The target is the large polyvalent protein-associated domain-containing protein from Streptococcus.

Target sequence: MNTFKKDIIQHYPKNDSFLYRLLSRMQYDCNYYLGNGERCEKYLWGETVELHLAYMELLWDNFSSTEKPEWLTKEELEDYKRKMILK

Starting binder sequence: MSKEKLLFQEVFLVKPEEIEEVAKKAIETVKDKAKEVGLDPDLVSEMISKIYEKLEEVEKSGEPIILMVEVRKKDGKEIKDVDLYELEEN

Structure prediction before any mutation:
């Protein structure tokens, strides 16, 4: 695990631009992982499926109910978990 | 909602004592990603220049900061961003 990403997650800016851009990138990574990326963890910002999804949820939870990105719902986050985590 | 495609995004934590090391890594990452996605060489040069400019700001401030480097494609044009973000106490 690259420790600077953990530091970013623990001290992330409350700047909406940063949060939306990182979260958008992380969602793009999920879609690639499930599609043309053929479930390769190489392209996930979080480095593993488990960490990637945990970080996305942490960043998403930071937004108040009225500030949640309209392009990423809680239901979609749960759907990514179901599809990306092996049972 | 424009149709934008992310080509790459890289995020770095820049500590003042590590500026030279981070600069090397950021520039190499941009060059490697530019080869992978076929970016315009002029864009790559502009991004490298901007990275140096932003890291000079970090050196003057003396505090750790987040560097975000991003390229997107919108309406056939490549859009670059090189931005700094302050860490927060959480």
């Amino acid at each position: 695990m690259n420790t600077f990403k953990k530091d970013i997650i623990q001290h992330y800016p409350k700047n909406d631009s940063f949060l939306y851009r990182l979260l958008s990138r992380m969602q793009y990574d999920c879609n690639y992982y499930l599609g043309n990326g053929e479930r390769c963890e190489k392209y996930l910002w979080g480095e593993t499926v488990e960490l990637h999804l945990a970080y996305m949820e942490l960043l998403w939870d930071n937004f108040s109910s009225t500030e949640k990105p309209e392009w990423l719902t809680k239901e979609e986050l749960e759907d990514y978990k179901r599809k990306m985590i092996l049972k | 909602m424009s149709k934008e495609k992310l080509l790459f995004q890289e995020v770095f934590l820049v500590k003042p004592e590590e500026i030279e090391e981070v600069a090397k890594k950021a520039i190499e990452t941009v060059k490697d990603k530019a080869k992978e996605v076929g970016l315009d060489p002029d864009l790559v040069s502009e991004m490298i220049s901007k990275i140096y400019e932003k890291l000079e700001e970090v050196e003057k401030s003396g505090e750790p900061i987040i560097l975000m480097v991003e390229v997107r494609k919108k309406d056939g044009k490549e859009i670059k961003d090189v931005d700094l973000y302050e860490l927060e106490e959480n």

All structures and binding outcomes here are computational predictions, with no affinity measurements behind them.

## Candidate 1: E70→I

The binder mutation E70→I is predicted to diminish binding sharply. E70, on the second strand, forms a salt bridge with target R21, which isoleucine cannot replace. The candidate yields no reliable complex, plausibly because that charge pairing is lost, and the starting sequence remains the working design.

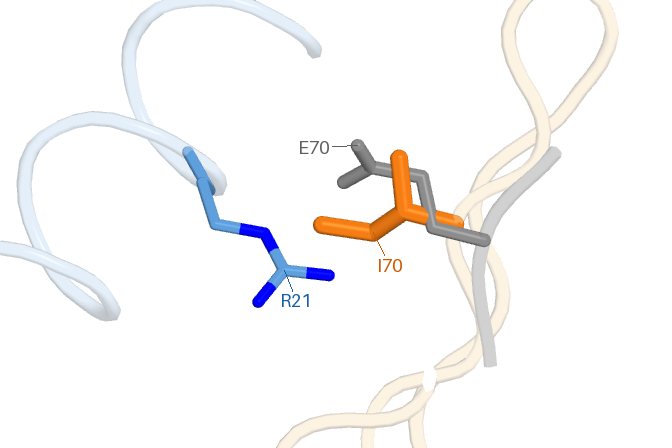
E70→I overlaid on the earlier pose beside target R21, with the old side chain gray, the new one orange and target residues blue. Here and below, any dashes link polar atoms that lie close in one sampled model; a bond that most other predictions lack is treated as absent in the text.

## Candidate 2: E10→I, E86→L, E89→R

With E10→I, E86→L and E89→R, the modelled interaction gets much weaker. Binder E10 only grazes target R25, E86 grazes target P13, and E89 has no stable partner. These slight contacts do not explain why the pose becomes uncertain.

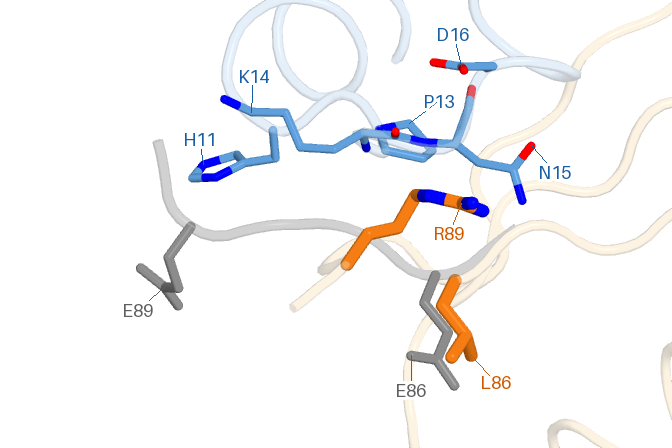
E89→R and E86→L overlaid on the earlier pose near target H11 and P13 to D16.

## Candidate 3: I66→W

I66→W is predicted to diminish binding. The second-strand isoleucine rests against target I8, P13 and F18. Tryptophan reaches target F4 and D7 but gives up F18, while binder L87 loses target H11. The larger ring seems to fit this hydrophobic patch less well.

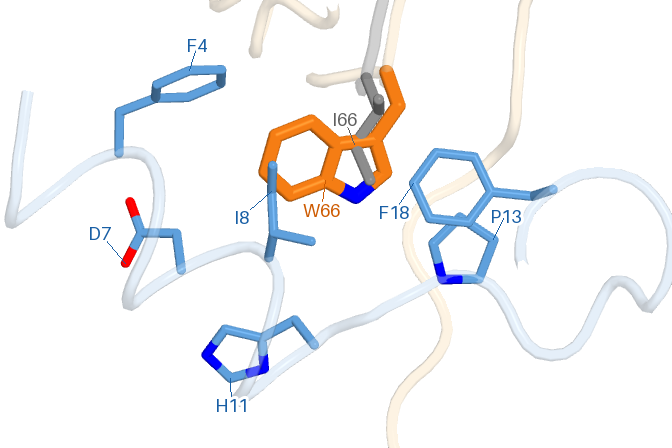
I66→W among target F4, D7, I8, H11, P13 and F18.

## Candidate 4: K25→H, M68→Q, E88→D

Together, K25→H, M68→Q and E88→D make the modelled interaction far weaker, and no dependable pose emerges. The binder's helical K25 is peripheral, but M68 lies against target F18 and R21, and E88 hydrogen-bonds to target H11 while contacting Y12, P13 and K14. A polar amide at 68 or a shorter acid at 88 could each be responsible.

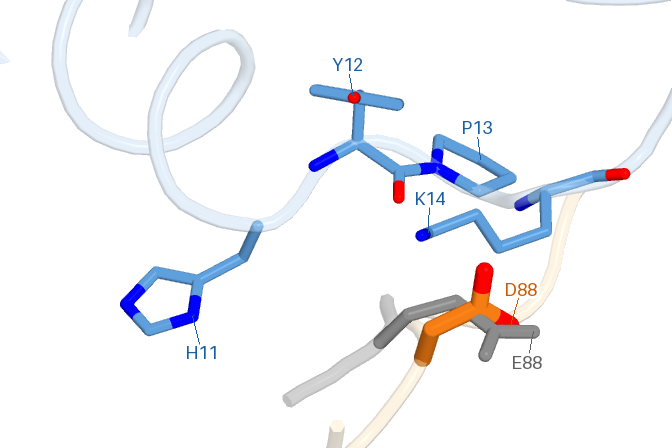
E88→D overlaid on the earlier pose beside target H11 to K14.

## Candidate 5: D83→W

D83→W leaves predicted binding essentially unchanged and is not adopted. On the third strand, a salt bridge to target R21 gives way to ring packing against the same arginine, and binder Y85 loses its hydrogen bond to it. The new packing may offset the lost polar interactions.

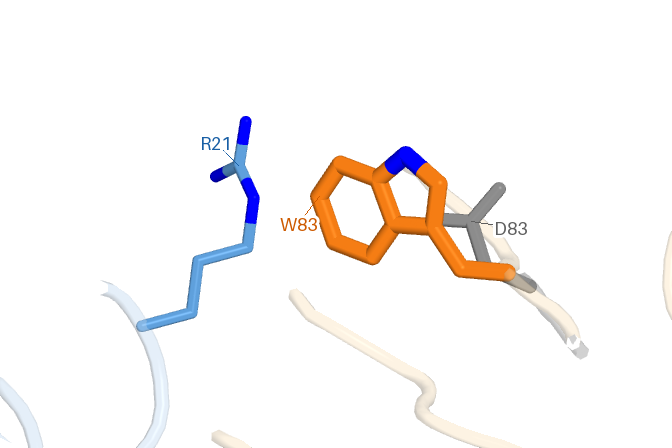
D83→W beside target R21.

## Candidate 6: S2→P

S2→P is predicted to boost binding, and this candidate becomes the working design. The serine, in the binder's N-terminal loop, has no lasting contact, whereas proline sits against target W71. Binder D81 also comes to rest on target R21. Proline's ring suits an aromatic face and may steady the terminus.

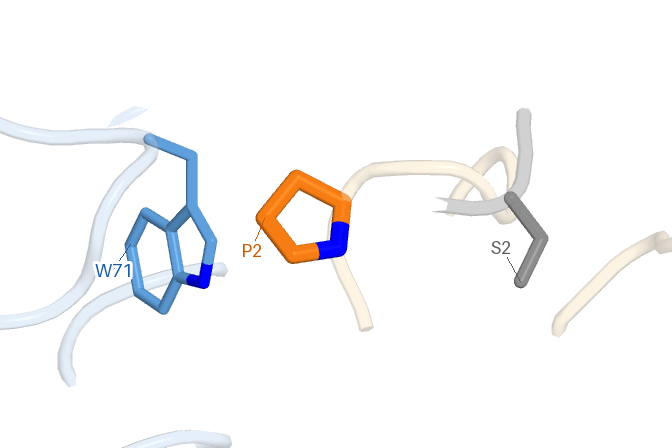
S2→P beside target W71, with the old binder overlaid on the new pose.

## Candidate 7: M1→S

The modelled interaction gets weaker with M1→S. The terminal methionine lies along target R21, a contact that serine does not maintain. Binder D81 also loses its packing on that arginine, and a new hydrogen bond from binder E88 to the target's K14 backbone apparently fails to compensate.

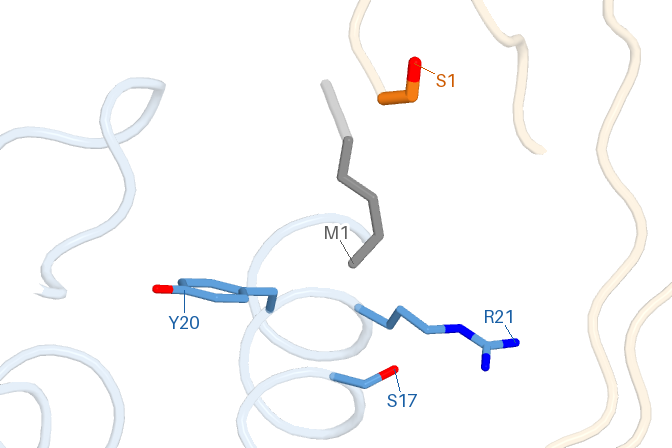
M1→S near target S17, Y20 and R21.

## Candidate 8: L13→F, E70→W, R72→Q

Combining L13→F, E70→W and R72→Q is predicted to diminish binding greatly. In the working design, L13 touches target F4, while E70 and R72 lie by target R21. Glutamine removes a potential repulsion between arginines, but tryptophan replaces an acid with considerable bulk. Without a trustworthy pose, these effects cannot be separated.

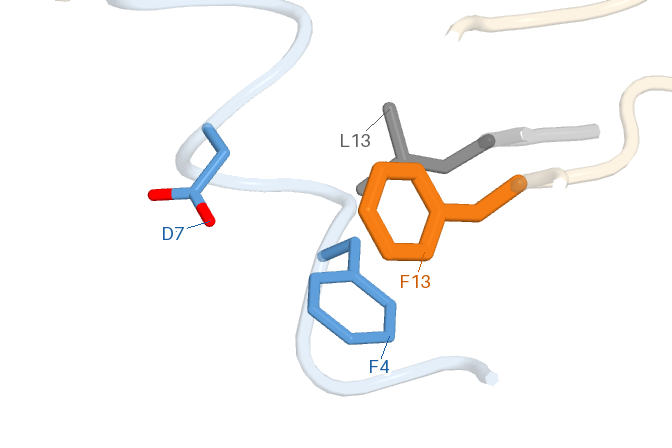
L13→F near target F4 and D7.

## Candidate 9: L13→F, E70→D, L87→P

The set L13→F, E70→D and L87→P is predicted to boost binding, and all three are carried forward. On the first strand, phenylalanine extends leucine's contact with target F4 to D7, I8 and H11. The shorter D70 only brushes target R21, and P87 retains the contact with target H11.

Elsewhere, binder V11 gains target I8 and F18, M68 gains target L22, and I66 releases target I8. Binder R72 also escapes its like-charge approach to target R21. Broader hydrophobic packing is a plausible cause, though no single mutation can be credited.

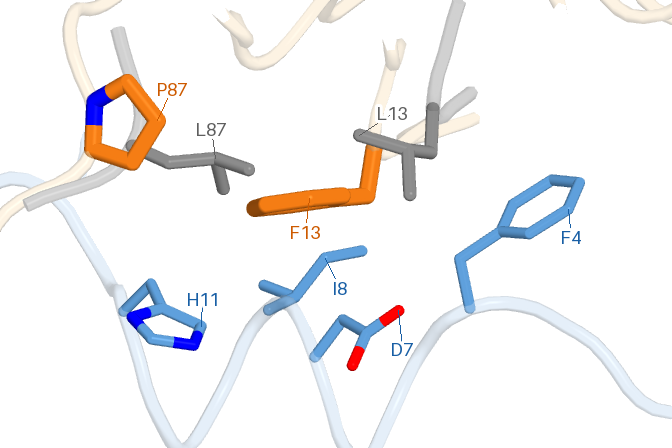
L13→F and L87→P with target F4, D7, I8 and H11.

## Candidate 10: L6→V, V11→L, M68→Q

The modelled interaction becomes much weaker under L6→V, V11→L and M68→Q, with no convincing pose. All three alter packed strand positions: L6 against target R25 and Y28, V11 against target I8 and F18, and M68 against target F18, R21 and L22. Changes in size or polarity could spoil this fit. M68→Q also appears in candidate 4, but neither isolates it.

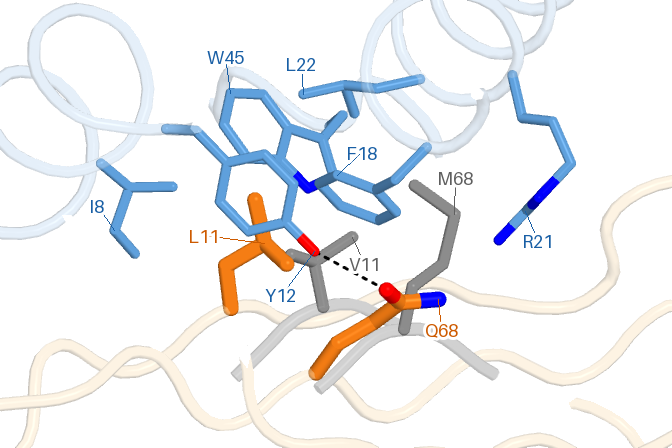
V11→L and M68→Q among target I8, Y12, F18, R21, L22 and W45.

## Candidate 11: E86→F

E86→F alone is predicted to diminish binding steeply. Either side chain at this loop position scarcely reaches target P13, so local contacts offer no explanation. However, binder F13 loses target H11, and binder N90 loses its hydrogen bonds to the target backbone at Q10 and Y12, suggesting an indirect disturbance of the C-terminal tail.

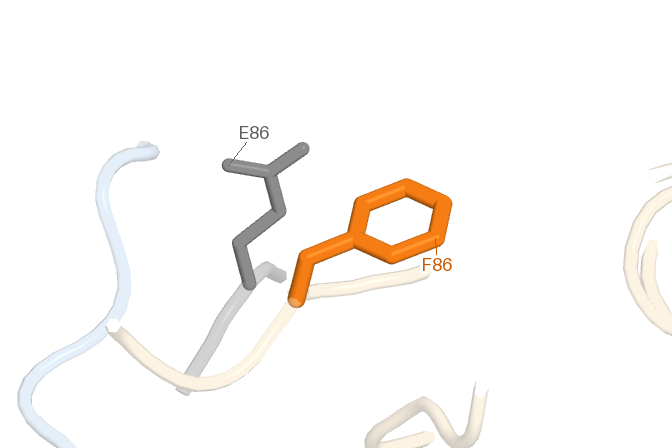
E86→F, with no target residue near enough to be drawn.

## Candidate 12: Q9→I, F12→Q, F13→H

Introducing Q9→I, F12→Q and F13→H leaves the modelled interaction far weaker and the pose unresolved. Binder Q9 hydrogen-bonds with target R25 and the backbone of R21, and isoleucine has no side-chain group for such bonding. The other mutations make both phenylalanine positions against target F4 more polar, so either end of this strand could suffer.

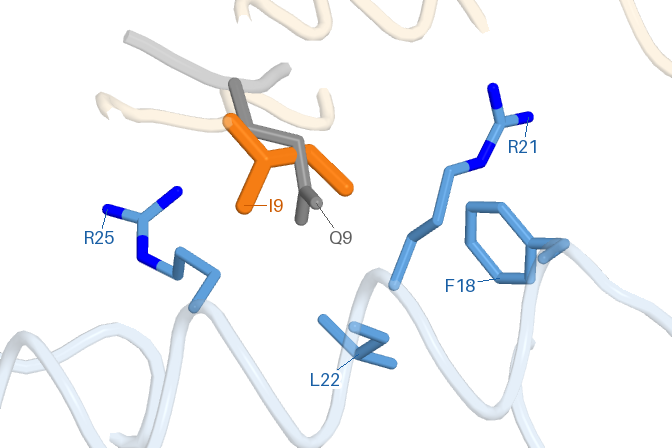
Q9→I near target F18, R21, L22 and R25.

## Candidate 13: F13→Q

F13→Q is predicted to diminish binding substantially. Glutamine keeps target F4 but loses D7, I8 and H11. Although binder I66 regains target I8, P87 loses target H11 and N90 loses its hydrogen bonds to the target backbone. This single mutation supports a role for the phenyl ring in covering the target helix and perhaps positioning the binder's tail.

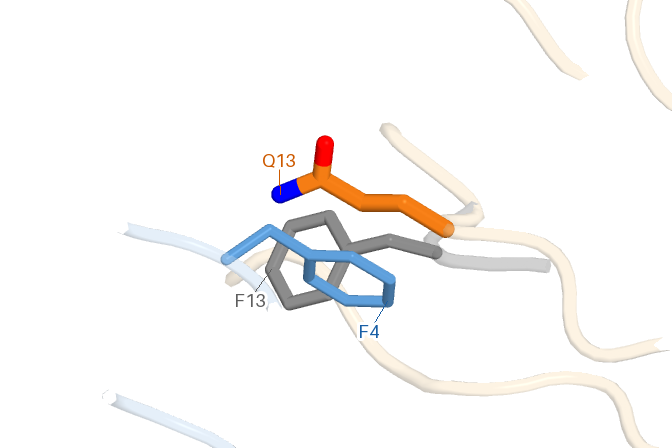
F13→Q beside target F4, with the old binder overlaid on the new pose.

## Candidate 14: F13→Y, E86→I, E89→K

With F13→Y, E86→I and E89→K, the modelled interaction gets weaker. Tyrosine preserves the phenylalanine's contacts, I86 remains marginal, and K89 loses a faint contact with target Q10 and H11. Binder E4 gains a backbone hydrogen bond to target Y28, but N90 detaches from target Q10 and Y12. The loosened tail may account for the decline, whichever mutation causes it.

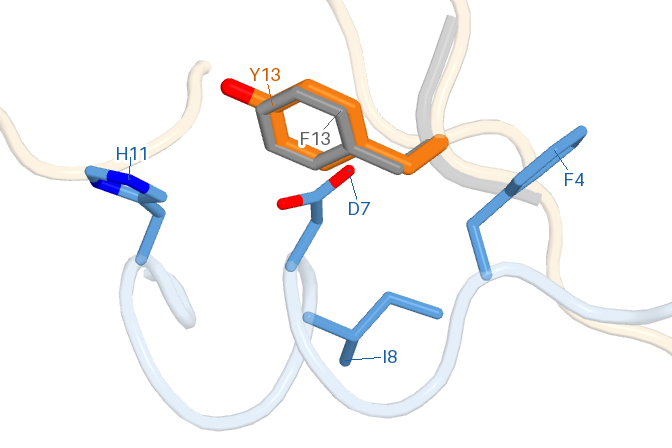
F13→Y against target F4, D7, I8 and H11.

## Candidate 15: M68→V, D70→R, Y85→F

A large drop in binding is predicted for M68→V, D70→R and Y85→F, which give no credible complex. Valine shortens the side chain reaching target F18, R21 and L22, and arginine puts positive charge near target R21. Phenylalanine removes the hydroxyl from a ring lying on target P13, N15 and F18. Any of these could contribute.

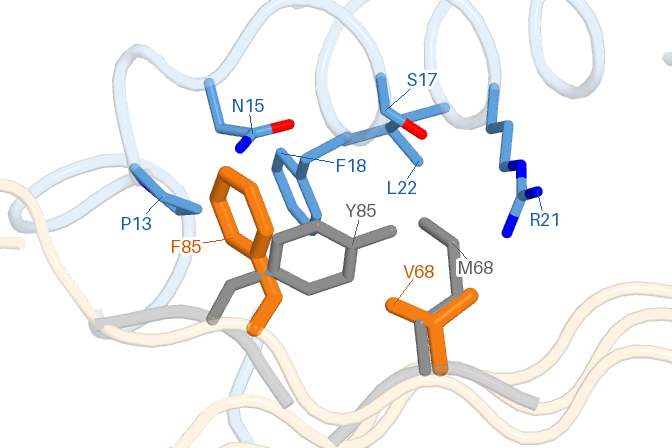
Y85→F and M68→V overlaid on the earlier pose near target P13, N15, S17, F18, R21 and L22.

## Candidate 16: F13→G, E88→W, N90→H

The modelled interaction gets much weaker with F13→G, E88→W and N90→H. Glycine only skims target F4. W88 meets target D7 and H11 but loses the backbone hydrogen bond to H11, and H90 holds no steady contact. Packing also rearranges, with binder M68 leaving target L22 and Y85 leaving target P13. Losing both the phenyl ring and the tail's hydrogen bonds probably outweighs the new contacts.

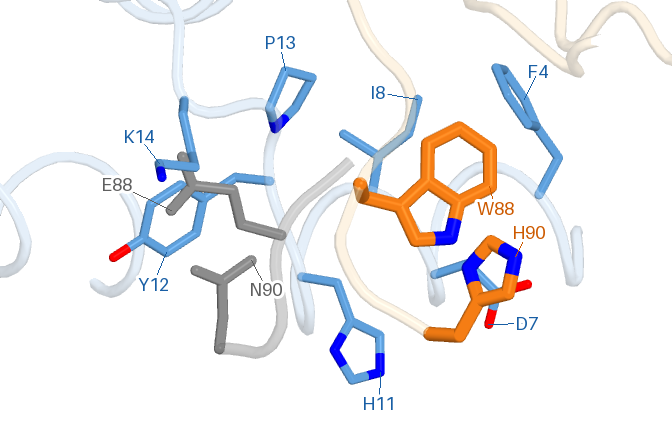
E88→W and N90→H near target F4, D7, I8 and H11 to K14.

## Candidate 17: F13→Y, D70→G, D81→N

F13→Y, D70→G and D81→N are predicted to diminish binding severely, leaving the pose uncertain. Tyrosine can preserve the contacts at position 13, as candidate 14 shows. Suspicion therefore leans toward asparagine, which removes D81's salt bridge to target R21, and glycine, which may destabilize the second strand.

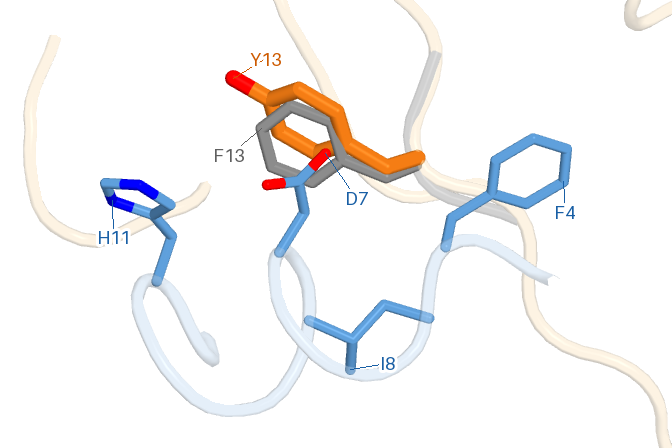
F13→Y overlaid on the earlier pose against target F4, D7, I8 and H11.

## What the target favors

The best design is candidate 9, which carries S2→P, L13→F, E70→D and L87→P and is predicted to bind far more strongly than the starting sequence.

Final binder sequence: MPKEKLLFQEVFFVKPEEIEEVAKKAIETVKDKAKEVGLDPDLVSEMISKIYEKLEEVEKSGEPIILMVDVRKKDGKEIKDVDLYEPEEN

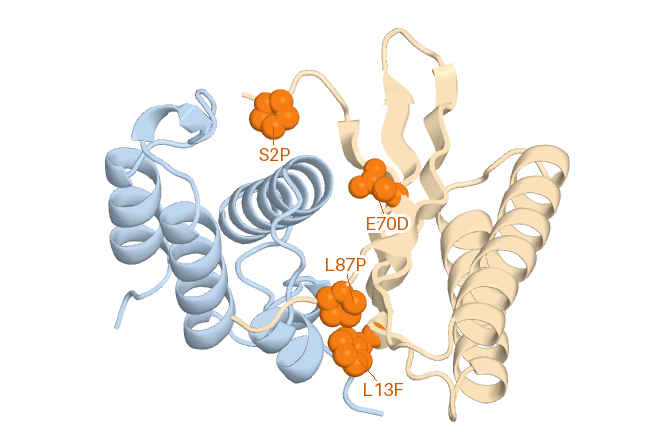
The final complex, with the target pale blue, the binder pale orange and the mutated side chains as orange spheres.

The predictions favor hydrophobic coverage of target F4, I8, P13, F18 and L22 by binder V11, F12, F13, I66, M68 and Y85. Fit appears to matter more than bulk: phenylalanine outperforms glutamine at 13, while isoleucine outperforms tryptophan at 66. At the N-terminus, the models prefer methionine to serine at 1, and proline at 2 against target W71.

Target R21 is a hub that suits acidic partners and long or flat side chains. Binder D81 and D83 form salt bridges with it, although 83 tolerates tryptophan, and the design keeps an acid at 70. Binder Q9 and R72 hydrogen-bond to its backbone, while L6 covers target R25 and Y28. In the binder's tail, E88 and N90 hydrogen-bond to the target backbone from Q10 to Y12.

The predictions argue against removing the acid at 70, making the hydrophobic patch polar, or placing hydrophobic residues at 86, although several of these changes occur only in combination. Even a residue with little direct contact may help keep the interface in place.